Biochemist: How does a nanobody cover greasy helical side chains while satisfying the charged groups among them? That is the problem at this site on a helix-turn-helix domain protein from Posidoniimonas corsicana.

The target is: MQQTTRVLDSCRLPVIHIDTLAEHLRVERRWIINHWLKYDGPAGPCPHWRDGQNTFFHVGDLDEWTHRRCLPENR

The starting nanobody is: QVQLVESGGGSVQAGGSLRLSCAASGVTEPILSMGWFRQAPGKQREFVAAIGFLLGSKYYADSVKGRFTITRDNAKNTMYLQMDSLKPEDTAVYYCNAHILNLPRGFDTYWGQGTQVTVSS

Computed backbone of the complex, before any changes:
């Protein structure tokens, strides 16, 4: 069952795995690593944590970081 | 290609309300956020409000908090700005934008043409 709708709609989870995020964005996992986790612009890298080989995000942190990164002063 | 179409601008007396709309069409990649900016004559364009793509988290400039409400309708790729308790200092051209995923650059930014809001004393 595809779970990206639950993250965005009424049945959202507070935490999202990197593979679920990649599916939602329609990108490879490596794209998220290279463009978000290794982001070196003024907003800093996307907040995340690891548990073993798994990478996770708080969904609120994704919205907030994406907002900050898109502001003109953080380009 | 991607087009943003604003509507709902106009003239209103101080204390009145307006509702702006911004409809996005031609979108083939995920929209990462949408927002509103405004520019009054002789001033720099300033941030007004934005809405995020995952939770629909809402962000407001301090000058509009409590008076403006941003919302979105994901089914229509449309966002709205409800503007209440309008003041003459809210007079400006209001622009919507969208940040859309772009594989090489991370995202691209698209702007609407703007809609005039005029608030009379």
């Amino acid at each position: 069952m595809q779970q990206t709708t639950r993250v965005l709609d009424s049945c959202r989870l507070p935490v999202i795995h990197i593979d679920t995020l990649a599916e939602h964005l329609r990108v490879e996992r490596r794209w998220i690593i290279n463009h978000w986790l290794k982001y070196d612009g003024p907003a800093g890298p996307c907040p995340h944590w690891r548990d073993g080989q798994n990478t996770f995000f708080h969904v609120g942190d994704l919205d907030e970081w994406t907002h900050r990164r898109c502001l003109p002063e953080n380009r | 290609q991607v087009q943003l179409v604003e509507s709902g601008g106009g003239s209103v007396q101080a204390g009145g309300s307006l509702r702006l709309s911004c409809a996005a069409s031609g979108v083939t990649e995920p929209i990462l956020s949408m927002g509103w900016f405004r520019q009054a004559p002789g001033k720099q364009r300033e941030f007004v409000a934005a809405i995020g793509f995952l939770l629909g988290s809402k962000y407001y400039a301090d000058s509009v908090k409590g008076r403006f409400t941003i919302t979105r309708d994901n089914a229509k790729n449309t966002m709205y700005l409800q503007m209440d308790s309008l003041k003459p200092e809210d007079t400006a051209v209001y622009y919507c934008n969208a940040h859309i995923l772009n594989l090489p650059r991370g995202f691209d930014t698209y702007w609407g043409q703007g809609t005039q809001v005029t608030v009379s004393s």

Structural biologist: Every structure and binding verdict here is computed, not measured. Numbering runs sequentially along each chain, without an antibody scheme. Edits are always in the binder, and each mutant is compared with the template, the best design so far.

Biochemist: Take P30->L + Y59->F. In CDR1, P30 rests on target L25 and R26. In CDR2, Y59 touches target E64 and H67 and hydrogen-bonds to the E64 backbone.

Structural biologist: Predicted affinity decreases. F59 keeps the packing but has no hydroxyl for the hydrogen bond. L30 loses target R26, and binder L101 leaves target L25 and V27. Either edit could be responsible.

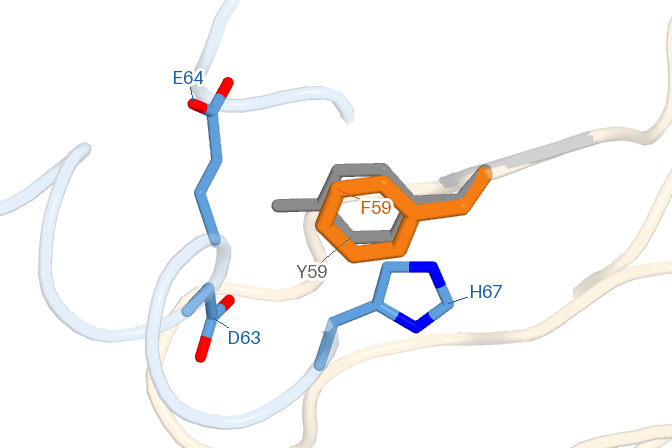
Y59->F near target D63, E64 and H67, with the old side chain overlaid in gray, the new one orange and the target blue. In every panel, a dashed line is a polar contact in that particular model; the text follows the consensus of the predictions, so the two can differ.

Biochemist: What about G52->T + F53->I in CDR2? G52 grazes target D63, while F53 bonds to it through the backbone and lies against target H24, L25 and W36.

Structural biologist: The calculation strongly disfavors this mutant and finds no reliable pose. Two beta-branched residues might distort the loop, but there are no contacts to judge by.

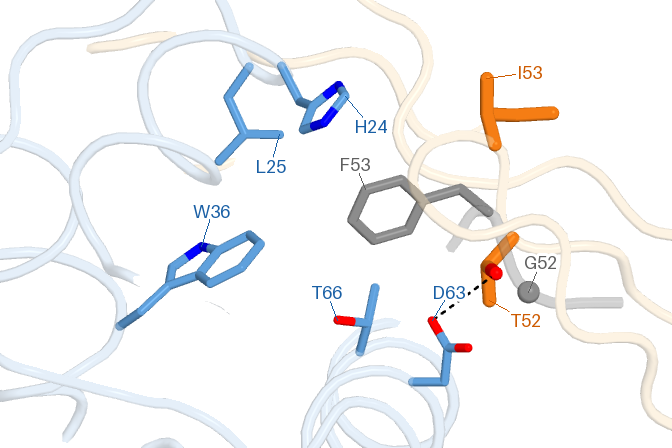
G52->T + F53->I with target H24, L25, W36 and D63.

Biochemist: And F53->L + F107->M? Besides the ring at 53, that replaces a CDR3 ring lying on target R69, C70 and R75.

Structural biologist: It is disfavored. L53 keeps the backbone bond but loses the ring's packing, and M107 holds only target C70. Thinner nonpolar coverage is a plausible cause.

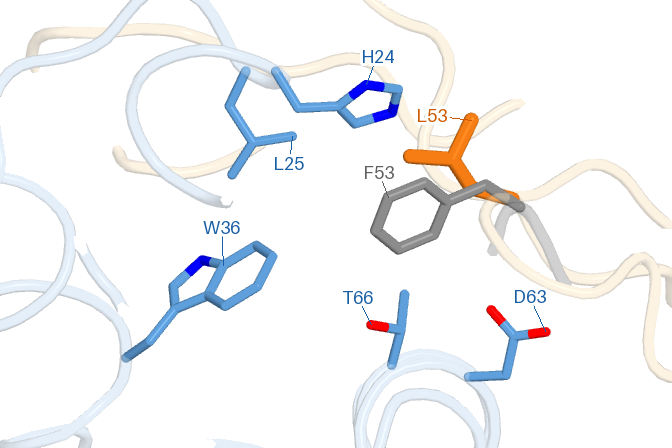
F53->L with target H24, L25, W36 and D63.

Biochemist: L101 in CDR3 nestles among target L25, V27 and W31. What does L101->F do?

Structural biologist: Predicted affinity decreases sharply, and no convincing complex emerges. That hydrophobic niche may be unable to accommodate a larger, rigid ring.

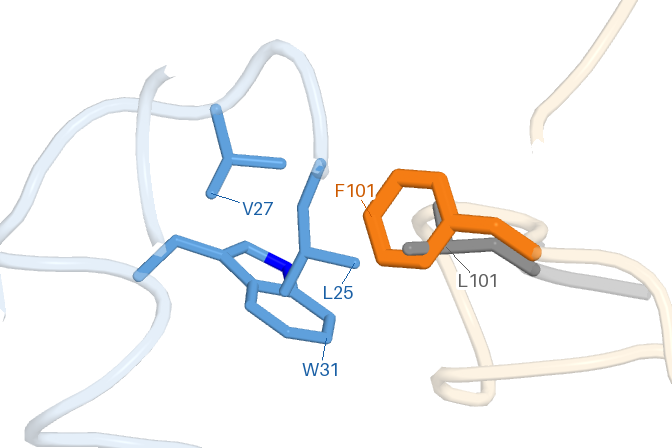
L101->F with target L25, V27 and W31.

Biochemist: Consider F53->W + T109->A. F53 has its patch around target L25, and T109 in CDR3 hydrogen-bonds to target R75.

Structural biologist: This pair is heavily disfavored, leaving the binder's placement uncertain. The indole may be too bulky, and alanine cannot make threonine's side-chain bond, but the effects aren't separable.

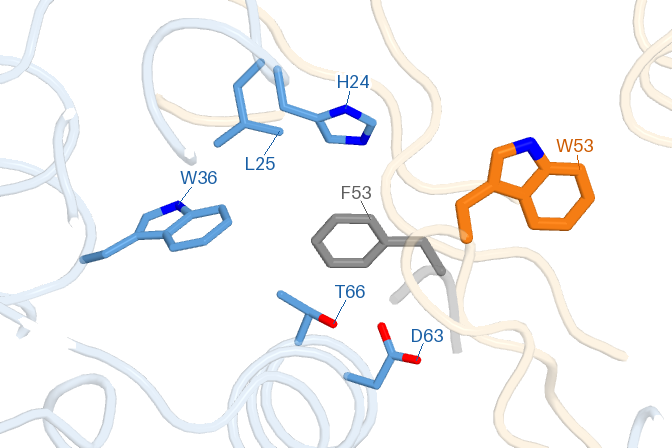
F53->W with target H24, L25 and W36.

Biochemist: How about S33->K + F53->L? Alongside the same ring, it changes a CDR1 serine that just brushes target C70.

Structural biologist: There is a large decrease in predicted affinity, with no trustworthy pose. Since an earlier L53 mutant still docks, I suspect the long, charged lysine adds trouble.

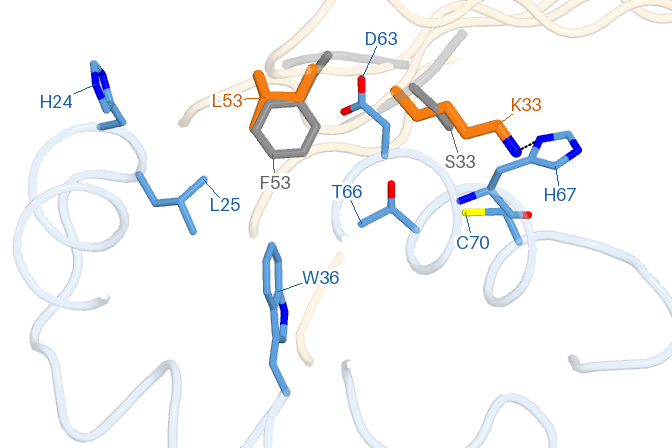
S33->K + F53->L with target L25, W36, H67 and C70.

Biochemist: And L55->A + S57->T in CDR2? L55 touches target V59. Both backbones hydrogen-bond to target D63, as does the serine hydroxyl.

Structural biologist: Predicted affinity increases, and this becomes the template. A55 still touches target V59 and now also D63, while T57 preserves serine's bonds. A few contacts elsewhere lapse, including binder F37 with target P72. Perhaps the smaller alanine and more constrained threonine settle the loop around the carboxylate, though neither earns the credit alone.

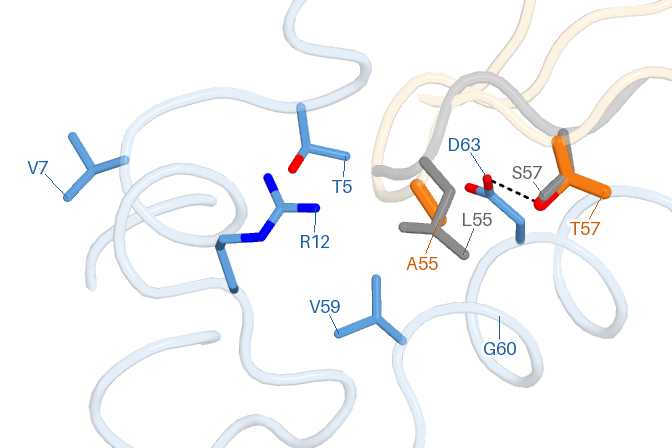
L55->A + S57->T with target V59, G60 and D63.

Biochemist: With those residues sitting against target V59 and D63, what follows from A55->N + T57->Y?

Structural biologist: The calculation strongly disfavors it and cannot place the binder with confidence. Both side chains grow, and tyrosine carries its hydroxyl much farther out, which probably disrupts the arrangement around target D63.

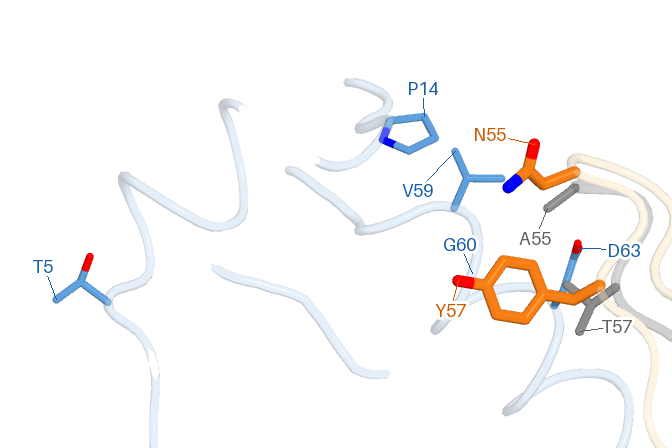
A55->N + T57->Y with target V59, G60 and D63.

Biochemist: What of A55->S alone, where the methyl meets target V59 and D63?

Structural biologist: Predicted affinity goes down. Serine retains the backbone bond and the contact with target V59, but no longer packs against D63. Its hydroxyl may shed water without gaining a partner.

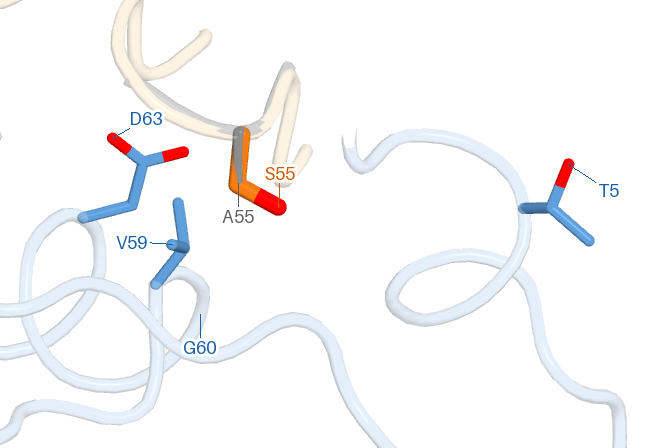
A55->S with target V59, G60 and D63.

Biochemist: And F53->L by itself? In this template, F53 only skims target D63.

Structural biologist: Predicted affinity falls steeply. L53 makes a backbone bond to target D63, but binder L103 loses its contact with target V27 and its backbone bond to W31. The local contacts don't explain so large a drop; the ring may support the loops indirectly.

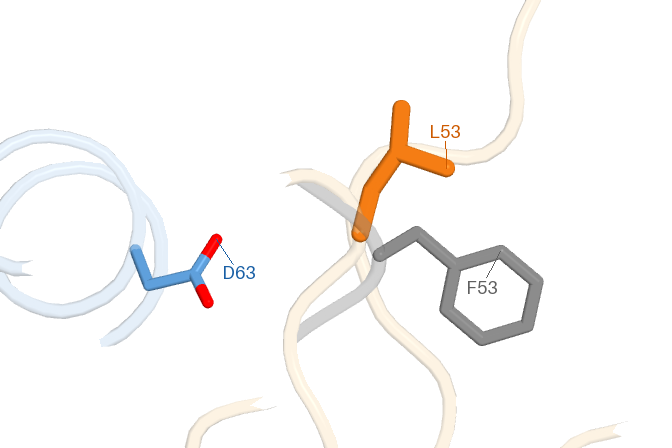
F53->L beside target D63.

Biochemist: Take Y59->Q + F107->Y. Here Y59 lies on target H67 and bonds to the backbone of D63 and E64, while F107 covers target R69 and C70.

Structural biologist: The calculation disfavors it. Y107 keeps its packing and adds a bond to the target R69 backbone, but Q59 retains only the H67 contact. The loss at 59 may outweigh that gain.

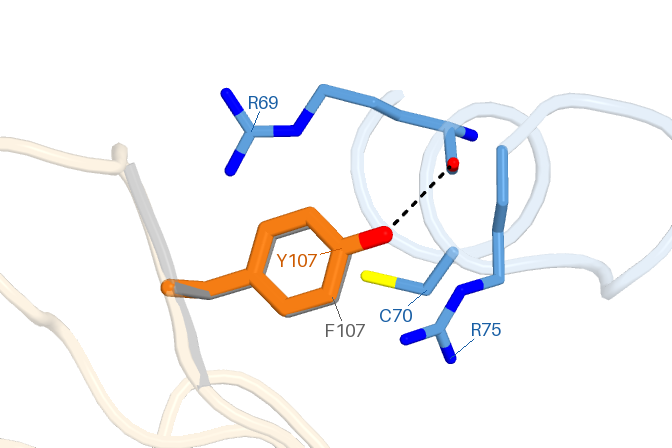
F107->Y with target R69, C70 and R75.

Biochemist: L54 in CDR2 touches target L62 and has a backbone bond to D63. How does L54->F fare?

Structural biologist: It is favored and joins the template. The ring keeps those contacts and reaches target L21, H24, L25 and W36, although binder P30 loses target R26. F54 now occupies much of the patch that F53 covers in the starting design, and probably fills that hydrophobic hollow more completely than leucine.

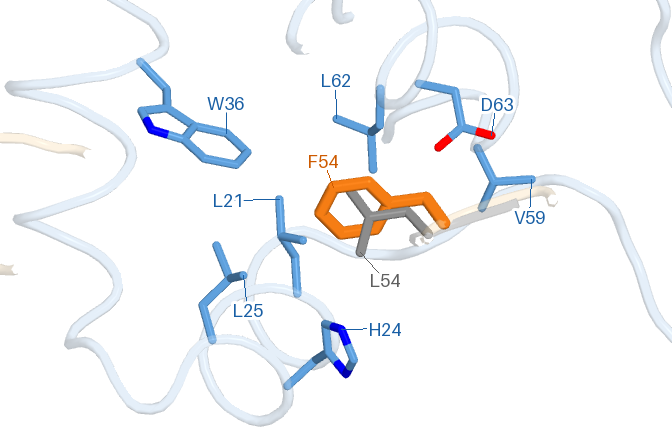
L54->F with target L21, H24, L25, W36 and L62.

Biochemist: With F54 present, what does F53->L do? The only target contact of F53 is its backbone bond to D63.

Structural biologist: Predicted affinity decreases. That bond survives, while binder F54 trades target H24 for V59. This suggests that the ring at 53 helps position its neighbor.

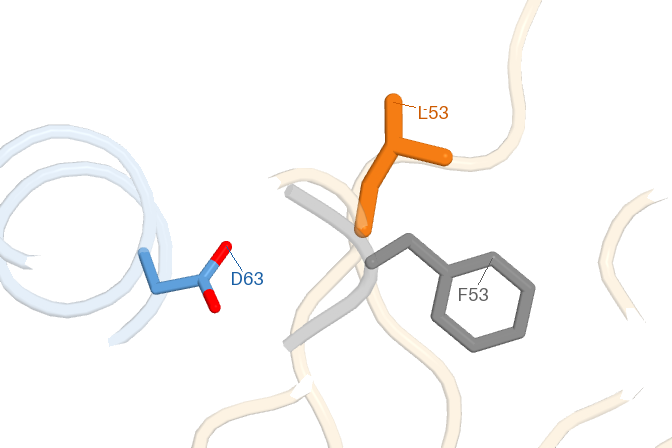
F53->L next to target D63.

Biochemist: And F53->L + F107->M on this template, where F53 bonds to target D63 and F107 leans on target R69 and C70?

Structural biologist: This mutant is disfavored too. Both positions keep those contacts, and binder F54 makes the same trade. It resembles F53->L alone, so methionine need not be at fault.

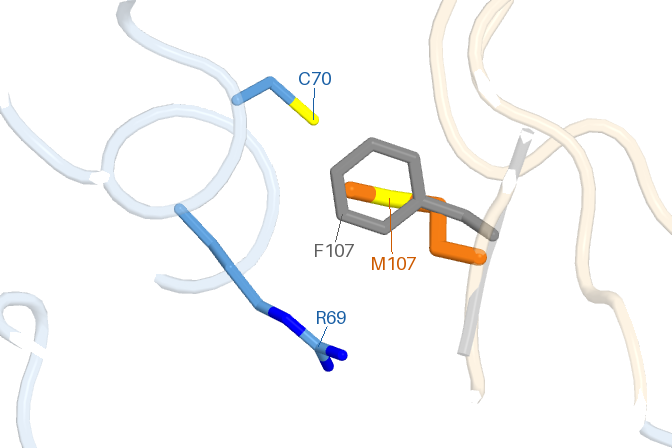
F107->M with target R69 and C70.

Biochemist: What about G56->F + Y59->R in CDR2? The G56 backbone bonds to target D63; Y59 touches target H67 and bonds to the E64 backbone.

Structural biologist: Predicted affinity decreases greatly. Yet F56 keeps its bond and reaches target H58, V59 and G60, while R59 forms a salt bridge with target E64 and a hydrogen bond with H67. Tyrosine's bond disappears, as does the contact of binder framework F47 with target H67. The contacts alone don't explain the drop. Replacing glycine may strain the turn, and an exposed salt bridge often repays little.

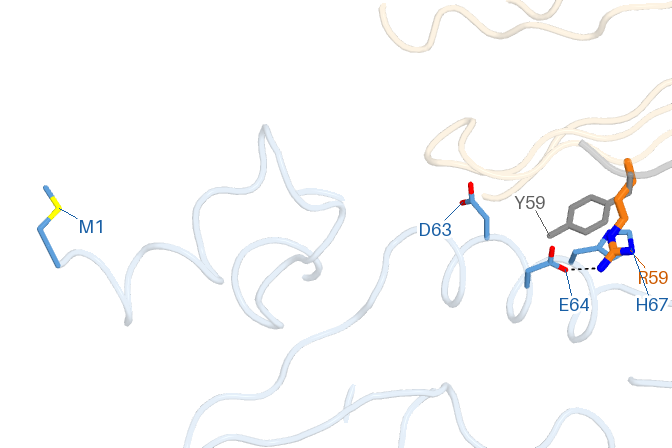
Y59->R with target D63, E64 and H67.

Biochemist: Consider F54->Y + A55->S. F54 sits among target L21, H24, L25, W36 and L62, and A55 touches target V59.

Structural biologist: It is strongly disfavored, with no dependable pose. Serine is already disfavored alone on an earlier template, and tyrosine may add the cost of burying a hydroxyl among nonpolar groups.

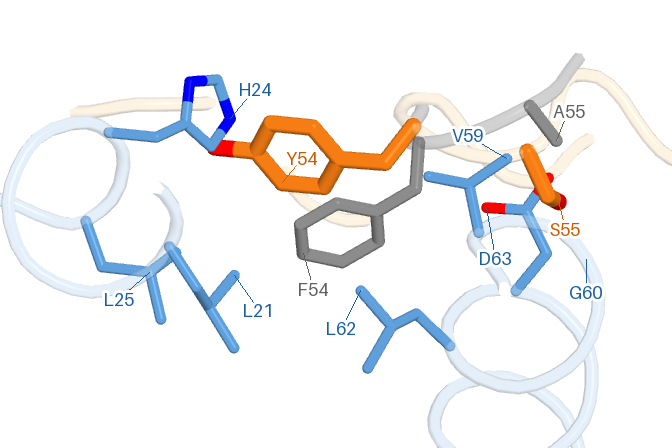
F54->Y + A55->S, laid onto the earlier pose, with target L21, L25, V59 and L62.

Biochemist: And G106->D + F107->M in CDR3? G106 makes only glancing contact with target W31 and R69, while F107 rests on target R69 and C70.

Structural biologist: Predicted affinity increases, so both edits are kept. D106 forms a salt bridge with target R69 and a hydrogen bond with W36. M107 maintains the packing, and binder P30 regains target R26. A carboxylate meeting both a cation and a hydrogen-bond donor is an attractive explanation, though no mutant isolates it.

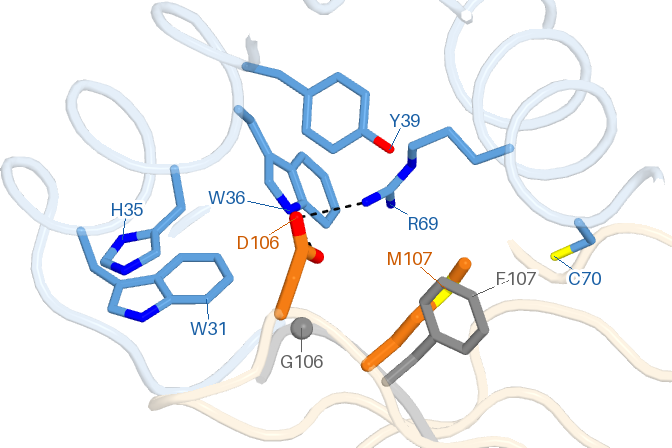
G106->D + F107->M with target W31, W36, R69 and C70.

Biochemist: Which design comes out best overall?

Structural biologist: The one carrying L54->F + L55->A + S57->T + G106->D + F107->M. The calculation favors it far above the start and models its interface confidently.

Its sequence is: QVQLVESGGGSVQAGGSLRLSCAASGVTEPILSMGWFRQAPGKQREFVAAIGFFAGTKYYADSVKGRFTITRDNAKNTMYLQMDSLKPEDTAVYYCNAHILNLPRDMDTYWGQGTQVTVSS

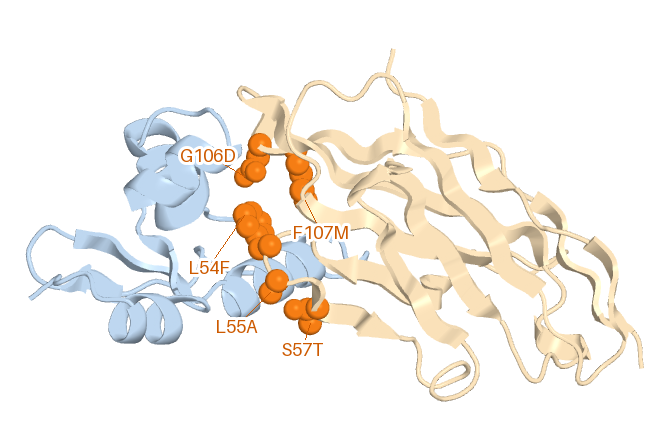
The whole final complex, with the target pale blue, the binder pale orange and the side chains that differ from the start as orange spheres.

Biochemist: So what does this target want from a binder?

Structural biologist: The predictions favor a CDR2 whose backbone, from 53 through 57, wraps target D63 in hydrogen bonds, with compact A55, G56 and T57 forming the turn. They favor phenylalanine at 54 for the hollow lined by target L21, L25, W36 and L62, and another at 53, apparently as support. Tyrosine at 59 supplies a ring for target H67 and a hydroxyl for the nearby backbone.

In CDR3, the preferred design places leucines 101 and 103 against target L25, V27 and W31. It pairs aspartate at 106, facing target R69 and W36, with a nonpolar residue at 107 over target R69 and C70.

The predictions argue against shrinking binder F53 to leucine, enlarging L101 to phenylalanine or making 55 polar. From paired edits, they also caution against bulk at 56 and 57, a hydroxyl on the ring at 54, and giving up the tyrosine at 59.